Substitutions in a nanobody against a bacterial DUF3303 domain-containing protein

Target sequence: MGLVVAPVLKGMEEEWKNWILKMKGEKKKDWDELNKRYSLTRHDVWAVETPNGLMAVVLHEGPGAESFMHDVAVSDHPIDILMKENIEKCHGMDMNAPPSGPMPEKLI

Starting nanobody (VHH): EVQLVESGGGLVQAGGSLGLSCSASGLTESLVFMGWYRQAPGKQREFVARIFRSGSAYYADTVKGRFTISRDNAKNTVYLQMNSLKPEDTAVYYCSSRDDYFVDYWGQGTLVTVSS

Co-folded model of the target and the binder:
Amino acid sequence: MGLVVAPVLKGMEEEWKNWILKMKGEKKKDWDELNKRYSLTRHDVWAVETPNGLMAVVLHEGPGAESFMHDVAVSDHPIDILMKENIEKCHGMDMNAPPSGPMPEKLI
Amino acid sequence: EVQLVESGGGLVQAGGSLGLSCSASGLTESLVFMGWYRQAPGKQREFVARIFRSGSAYYADTVKGRFTISRDNAKNTVYLQMNSLKPEDTAVYYCSSRDDYFVDYWGQGTLVTVSS
Repeated sequence: MGLVVAPVLKGMEEEWKNWILKMKGEKKKDWDELNKRYSLTRHDVWAVETPNGLMAVVLHEGPGAESFMHDVAVSDHPIDILMKENIEKCHGMDMNAPPSGPMPEKLI
Repeated sequence: EVQLVESGGGLVQAGGSLGLSCSASGLTESLVFMGWYRQAPGKQREFVARIFRSGSAYYADTVKGRFTISRDNAKNTVYLQMNSLKPEDTAVYYCSSRDDYFVDYWGQGTLVTVSS
């Protein structure tokens, strides 16, 4: 799956934004290394404010993109563990379960 | 659809303890997590604690070490044990949950008053 649409839980907006700032700054090398380890040629994160809250839109591209969310969830790598914890805490997604619920459908 | 009902609120002196519970009914198997928010008069609703079906729990910094969230999956019930209560913990406490379709569910709230 190359596209993830994940609401940020109410009350987690500052923590989520701080995570993004860390990945852009002090942990930039870890972010780039993660993308290389999973063969991601794009790993883009957008944020959009909606009437129902903050929405994250994440694009994965590259040979590893389809399996990335599963692979990172079972990884023991320190930065991958931190990413999983951020996703679970800030988005309320259960990374220990198979993907379920609504998934983006590619139309074109 | 899911309904959430809180109980256990009341008046307690500073330094005291209080336990809250929240029972979920309906399509509870679709719930990803259950948790607690609180809202003091004139303030925004703020996150308190959350627990996933897996048992993983997360806390706001302001309550970490004092509050403990737990769940009984067989009863579809989540508990919030609040220790070392402070006057700033005075708020309406709301049970919260989210399903696989990102639909949020809220209880009606239970008032906790911590007197000095």

The site on the target combines strand residues Val5, Pro7 and Met55, a short loop from Val8 to Gly11, helical residues Met12, Lys84, Glu85, Glu88 and Lys89, and a long loop from Gly92 to Pro102. All structures and binding verdicts here come from computation, not measurement.

Numbering is sequential along each chain, not an antibody scheme. Residues belong to the binder unless marked as the target's. Each trial modifies the incumbent, the best design so far. Initially that is the starting nanobody, which cannot be placed reliably on the target.

Trial 1. D104V replaces a CDR3 acid, whose contacts are unknown, with a branched hydrophobe. The binder bearing it is predicted to perform about like the incumbent, which stays. Its placement is still uncertain, so this says little about the position.

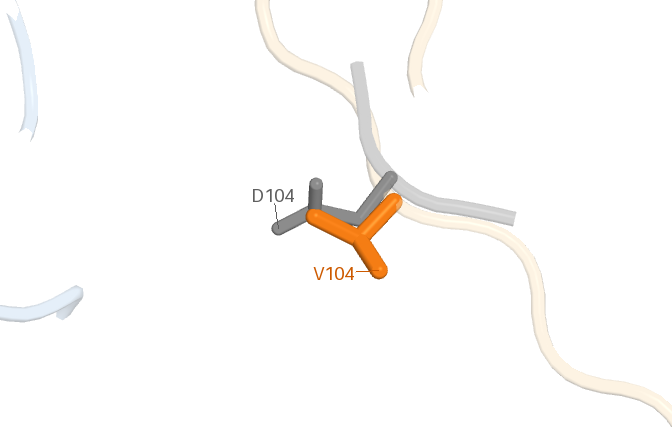
D104V, with no target residue near enough to draw; close-ups show old side chains in gray, new ones in orange and target residues in blue. Here and below, any dashes link polar atoms that lie close in one sampled model; the discussion ignores those that don't recur across predictions.

Trial 2. F52N trades a CDR2 aromatic, also without known partners, for a small amide. Here's what it does in the model: it lowers affinity. No dependable pose emerges, so lost hydrophobic surface is only a guess at the cause.

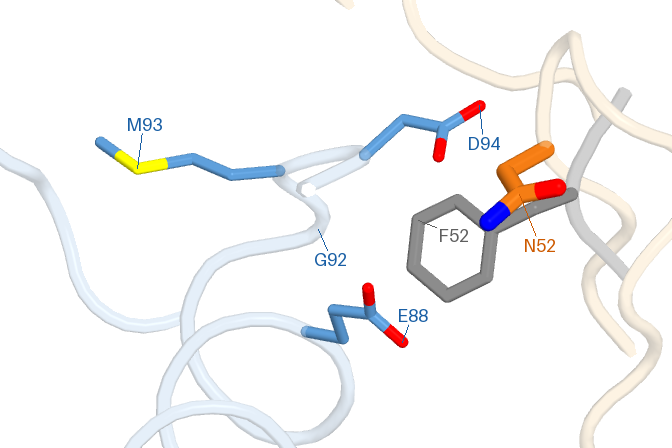
F52N beside target Glu88, Gly92, Met93 and Asp94.

Trial 3. F52R+Y58W+F102V alters aromatics in CDR2 and CDR3, none with established contacts. This variant's predicted binding underperforms the incumbent's. It remains unplaced, and the added charge cannot be separated from the size changes.

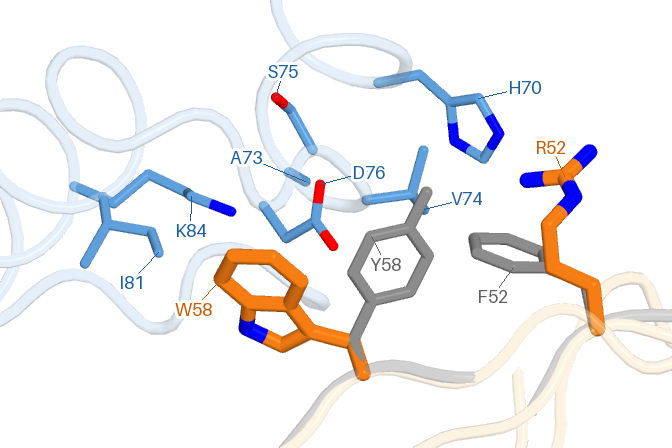
Y58W and F52R, with the old binder laid onto the new pose, near target His70, Val74, Asp76 and Lys84.

Trial 4. F33Q makes a CDR1 aromatic of unknown role polar. According to the structural model, it decreases binding. There are no trustworthy contacts to explain why, though the position may prefer a hydrophobe.

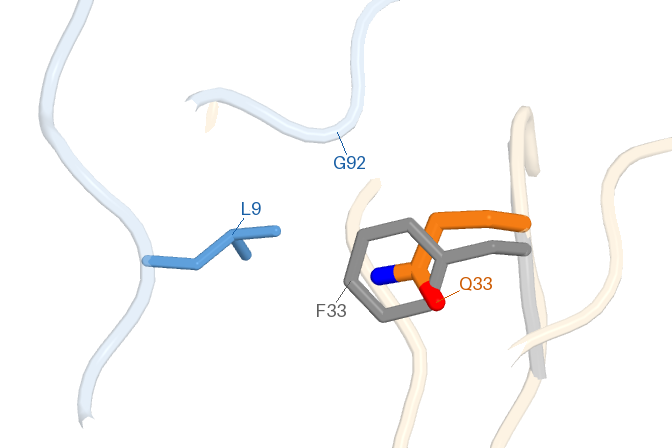
F33Q beside target Leu9 and Gly92.

Trial 5. F52L+R98Q shrinks a CDR2 hydrophobe and removes a CDR3 charge, neither with assignable partners. Under this pair, predicted affinity goes down. The pose stays unresolved, and either substitution could be responsible.

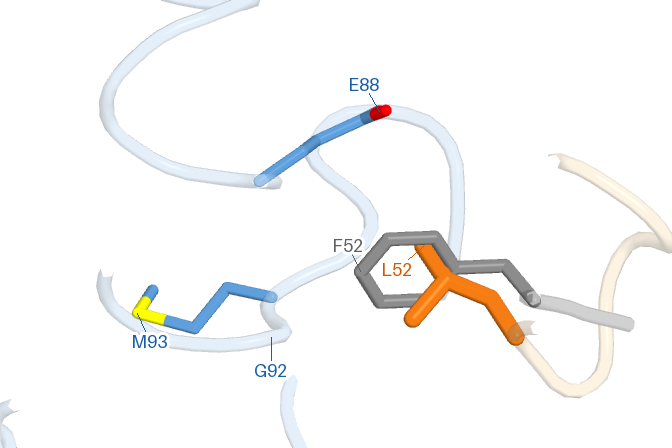
F52L beside target Glu88, Gly92 and Met93.

Trial 6. F52N+D100H+Y101I combines Asn52 with replacements for a CDR3 acid and aromatic whose contacts are undefined. Modelled engagement of the target wanes, again without a credible pose. F52N was unfavorable alone, so the CDR3 changes are hard to judge.

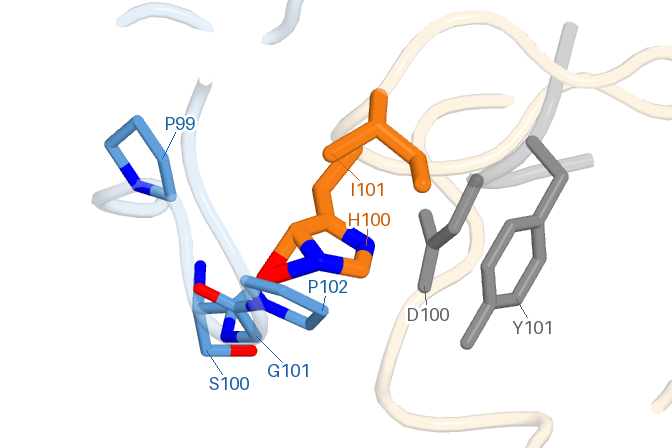
D100H and Y101I beside target Pro99 through Pro102.

Trial 7. Y58D+Y59E+D100N turns CDR2 tyrosines into acids and neutralizes Asp100, all without known contacts. This binder is predicted to underperform the incumbent. It has no settled placement to explain the drop, and the starting sequence remains the incumbent.

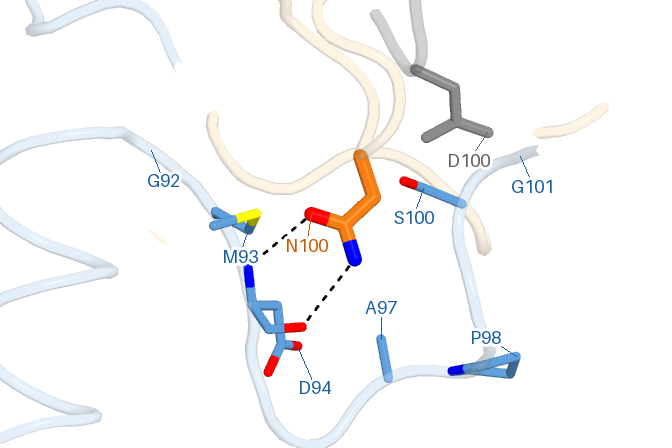
D100N near target Met93, Asp94, Pro98 and Ser100.

Trial 8. F52L+S54G trims CDR2 side chains that have no established partners. Here's what the pair does: it raises predicted affinity, and the variant becomes the incumbent. A credible pose appears, with Leu52 against target Glu88 and Gly92 and the Gly54 backbone hydrogen-bonded to target Asp94. Glycine may let the loop turn closely against the target while leucine supplies compact packing, but neither is tested alone.

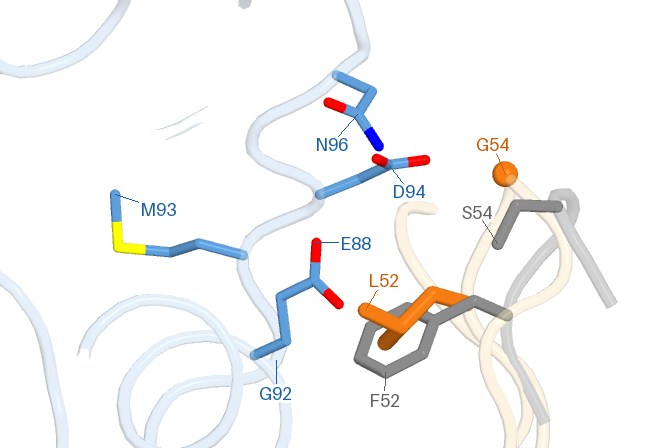
F52L and S54G beside target Glu88, Gly92, Met93, Asp94 and Asn96.

Trial 9. Y58M replaces a CDR2 tyrosine that hydrogen-bonds to target Glu88 and rests against target Glu88 and Lys89. The variant's computed binding falls short of the incumbent's. The pose becomes uncertain, probably because methionine offers neither a hydroxyl for the acid nor a flat ring to lay along those long side chains.

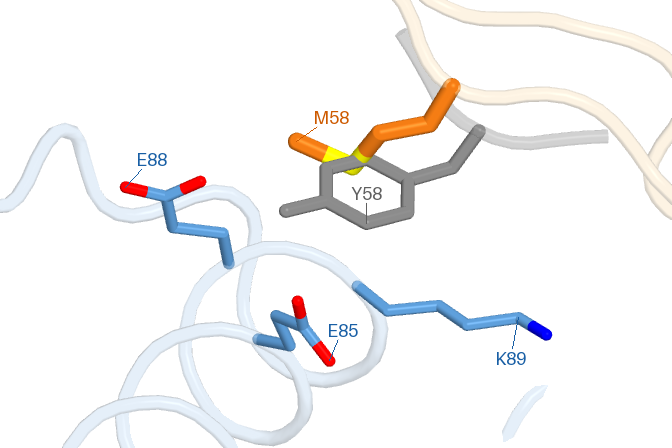
Y58M beside target Glu85, Glu88 and Lys89.

Trial 10. G54S+D100E+F102Y changes Gly54, whose backbone bonds to target Asp94; Asp100, which hydrogen-bonds to target Ser100 and contacts target Gly101; and Phe102, which lies on target Pro7. According to the structural model, binding decreases sharply. No reliable pose survives. Each substitution adds only a little bulk, suggesting a tight fit at one or more of these positions.

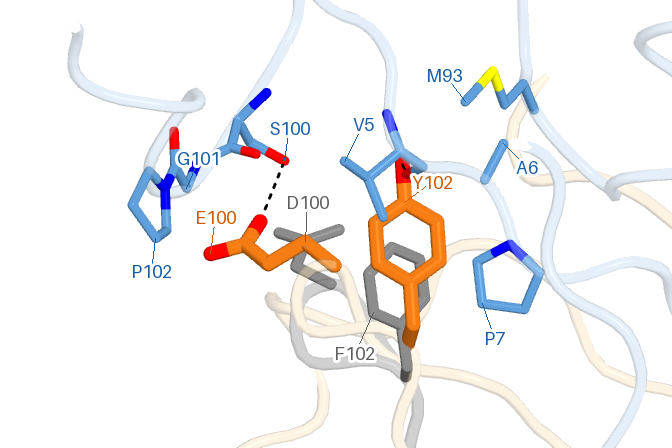
D100E and F102Y near target Val5, Pro7, Ser100, Gly101 and Pro102.

Trial 11. V32L+R50Y enlarges CDR1 Val32, which grazes target Gly92, and replaces CDR2 Arg50, which contacts target Leu9 and hydrogen-bonds to the target Lys89 backbone. Under this pair, predicted affinity goes down. The binder can no longer be placed with confidence. Crowding by the rigid ring or the larger leucine is one possible cause.

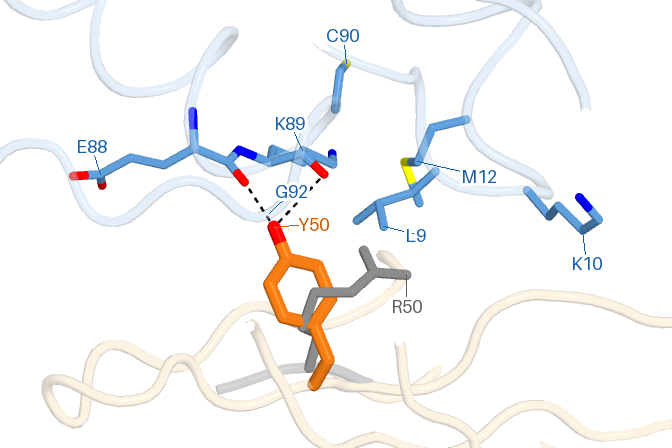
R50Y near target Leu9, Lys10, Met12, Glu88 and Lys89.

Trial 12. Y58D, this time alone, puts an acid in place of the tyrosine lying across target Glu88 and Lys89. Modelled engagement wanes drastically, and the pose is lost. Aspartate gives up the ring and hydroxyl, and probably adds repulsion from target Glu85 and Glu88.

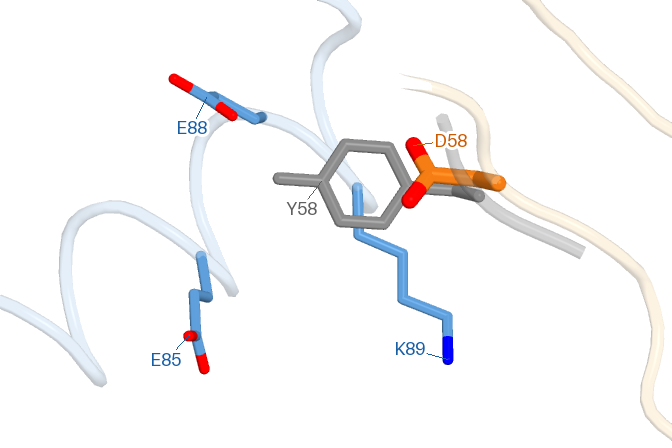
Y58D beside target Glu85, Glu88 and Lys89.

Trial 13. Y58P swaps the same tyrosine, hydrogen-bond partner of target Glu88, for proline. This binder is predicted to fall far below the incumbent, with no dependable pose. Proline cannot reproduce tyrosine's contacts and may also distort the binder's strand. Together, the single substitutions here suggest that Tyr58 is an anchor.

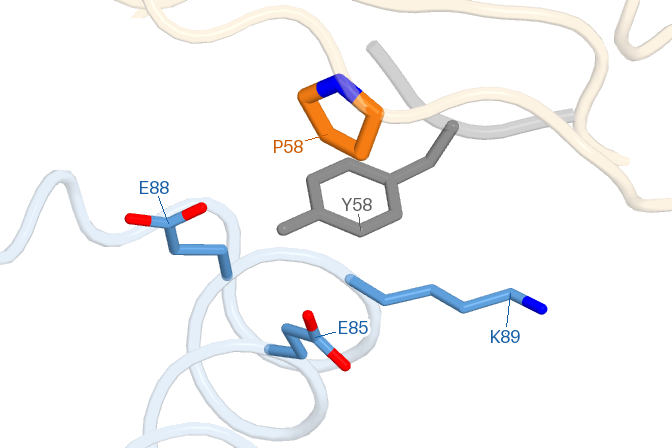
Y58P beside target Glu85, Glu88 and Lys89.

Trial 14. G54V+R98K adds a branched side chain where the backbone bonds to target Asp94, and shortens the CDR3 arginine touching target Leu9. Here's what that does in the model: it lowers affinity steeply. The placement becomes unreliable. Valine may strain a turn suited to glycine, or lysine may lack arginine's reach and flat head group.

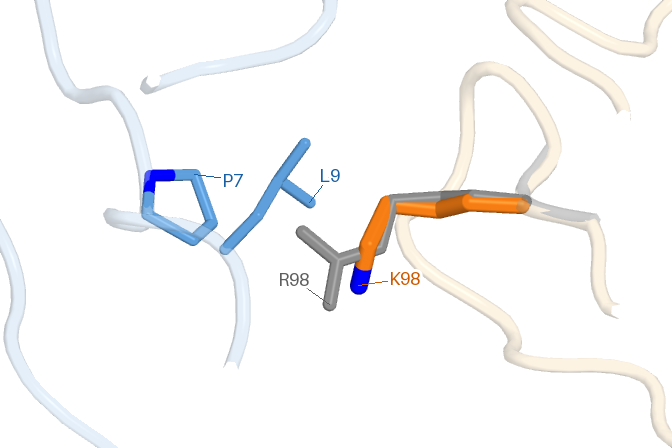
R98K near target Pro7 and Leu9, with the variant laid onto the earlier design's pose.

Trial 15. F102W enlarges the CDR3 ring resting on target Pro7. The variant's predicted binding outperforms the incumbent's, so it takes over. Trp102 keeps that contact and also reaches target Val5, Met55 and Pro102. The broader indole probably covers this nonpolar patch more fully, and as a lone substitution it can take the credit.

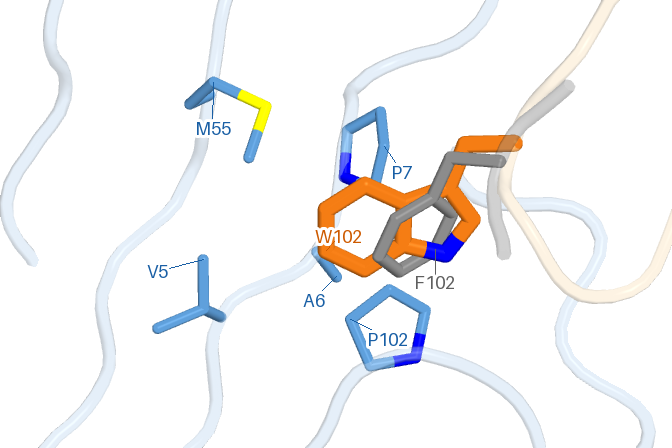
F102W among target Val5, Ala6, Pro7, Met55 and Pro102.

Trial 16. D100G+Y101F+D104E changes Asp100, hydrogen-bonded to target Ser100; Tyr101, lying against target Pro102; and Asp104, just brushing target Lys10. According to the structural model, binding decreases greatly. The pose is no longer credible. Losing the Asp100 bond while loosening CDR3 with glycine is a plausible cause, though the other changes may contribute.

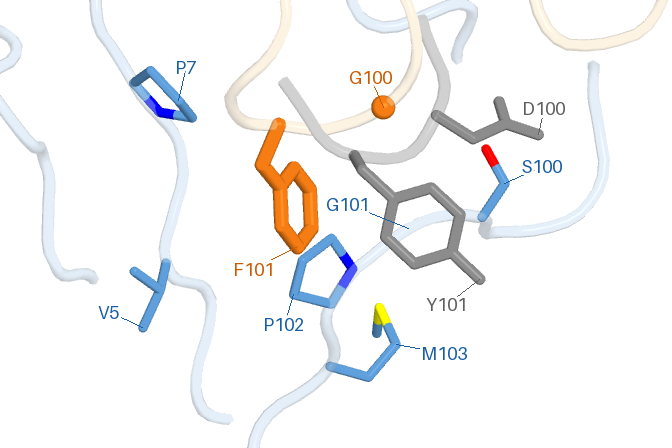
Y101F and D100G near target Ser100 through Met103, with the variant laid onto the earlier design's pose.

Trial 17. E29F+R50T+S56R replaces CDR1 Glu29, which has no persistent target contact; Arg50, which meets target Leu9 and the target Lys89 backbone; and CDR2 Ser56, which only skims target Glu88. Under this set, predicted affinity goes up, giving a new incumbent. Arg56 forms salt bridges with target Glu88 and Asp94, despite the like charge of target Lys84 nearby. Neither Phe29 nor Thr50 holds a lasting contact. Elsewhere, Arg53 settles against target Asp94 and Ala97, while Asp100 loses its bond to target Ser100.

The salt bridges are the likeliest source of the gain, although nothing isolates them. Arg50 is dispensable in this combination, so its loss need not explain trial 11.

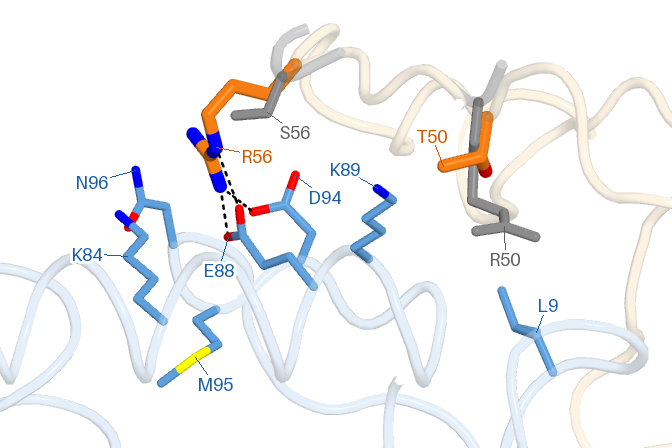
S56R and R50T near target Leu9, Lys84, Glu88, Lys89 and Asp94.

Trial 18. F33L shrinks the CDR1 hydrophobe sitting against target Leu9 and Gly92. Modelled engagement intensifies, and the substitution is kept. Leu33 has the same partners, but CDR3 gains contacts: Arg98 hydrogen-bonds to the target Val8 backbone, Asp100 regains target Ser100, and Tyr101 lies against target Pro102. A smaller side chain may let CDR3 seat more closely while preserving the nonpolar character that glutamine lacked in trial 4.

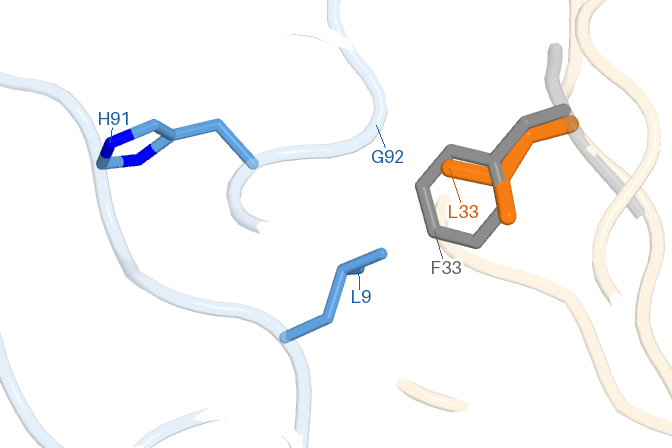
F33L beside target Leu9, His91 and Gly92.

Trial 19. Y101L replaces the CDR3 ring that leans on target Pro102. This binder is predicted to perform about like the incumbent, which is retained. Leu101 makes only glancing contact with that proline, and the hydrogen bonds from Arg98 to target Val8 and Asp100 to target Ser100 disappear. The contacts don't explain why these losses cost so little.

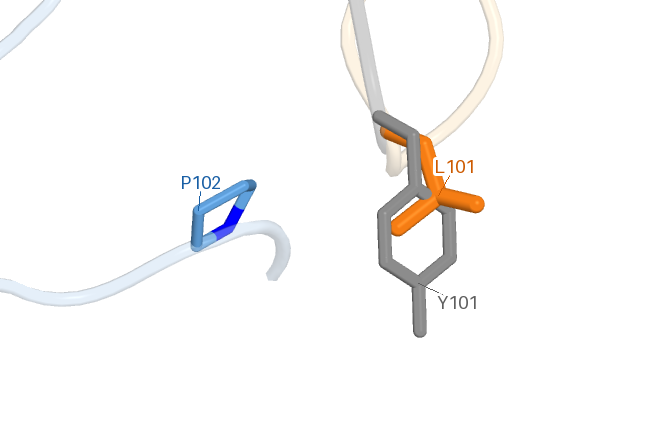
Y101L beside target Pro102.

The best design overall is the one from trial 18, carrying E29F+F33L+R50T+F52L+S54G+S56R+F102W. It is predicted to bind far better than the start, with a confidently modelled interface.

Final sequence: EVQLVESGGGLVQAGGSLGLSCSASGLTFSLVLMGWYRQAPGKQREFVATILRGGRAYYADTVKGRFTISRDNAKNTVYLQMNSLKPEDTAVYYCSSRDDYWVDYWGQGTLVTVSS

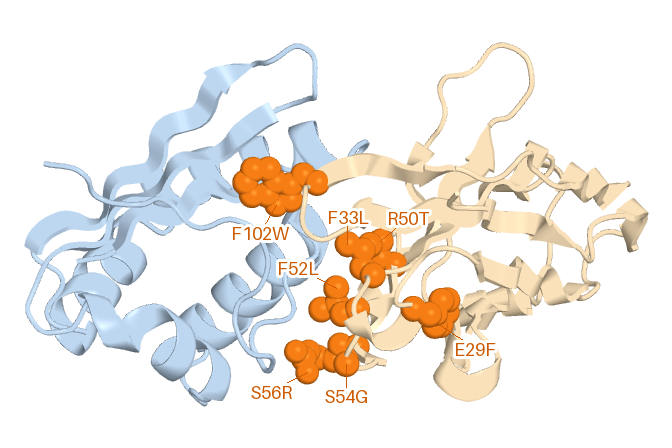
The final complex, with the target in pale blue, the binder in pale orange and side chains that differ from the start as orange spheres.

So what does this target want? In CDR2, the predictions favor Tyr58, whose ring spans target Glu85, Glu88 and Lys89 and which hydrogen-bonds to Glu88. They also favor a compact hydrophobe at 52 with glycine at 54 beside target Asp94, and arginine at 56 between target Glu88 and Asp94, though these gains come only from combinations. Arg53 adds hydrogen bonds to target Ser100 and the target Pro98 backbone.

The clearest individual preferences are for nonpolar side chains of suitable size: leucine at 33 against target Leu9 and Gly92, and tryptophan at 102 over target Val5, Pro7, Met55 and Pro102. Arg98 and Asp100 supply CDR3 hydrogen bonds, while 101 tolerates leucine. Target Lys10 is met by an Asp104 salt bridge and by framework Tyr37 and Trp106, and framework Phe47 covers target Met12 and Lys89. Those framework contacts are untested.

The predictions argue against methionine and especially aspartate or proline at 58 and, on weaker evidence from the unplaced starting design, against polar residues at 33 or 52. Adding a side chain at 54 or replacing Arg98 or Asp100 also calls for caution, since every combination doing so is predicted to bind less well.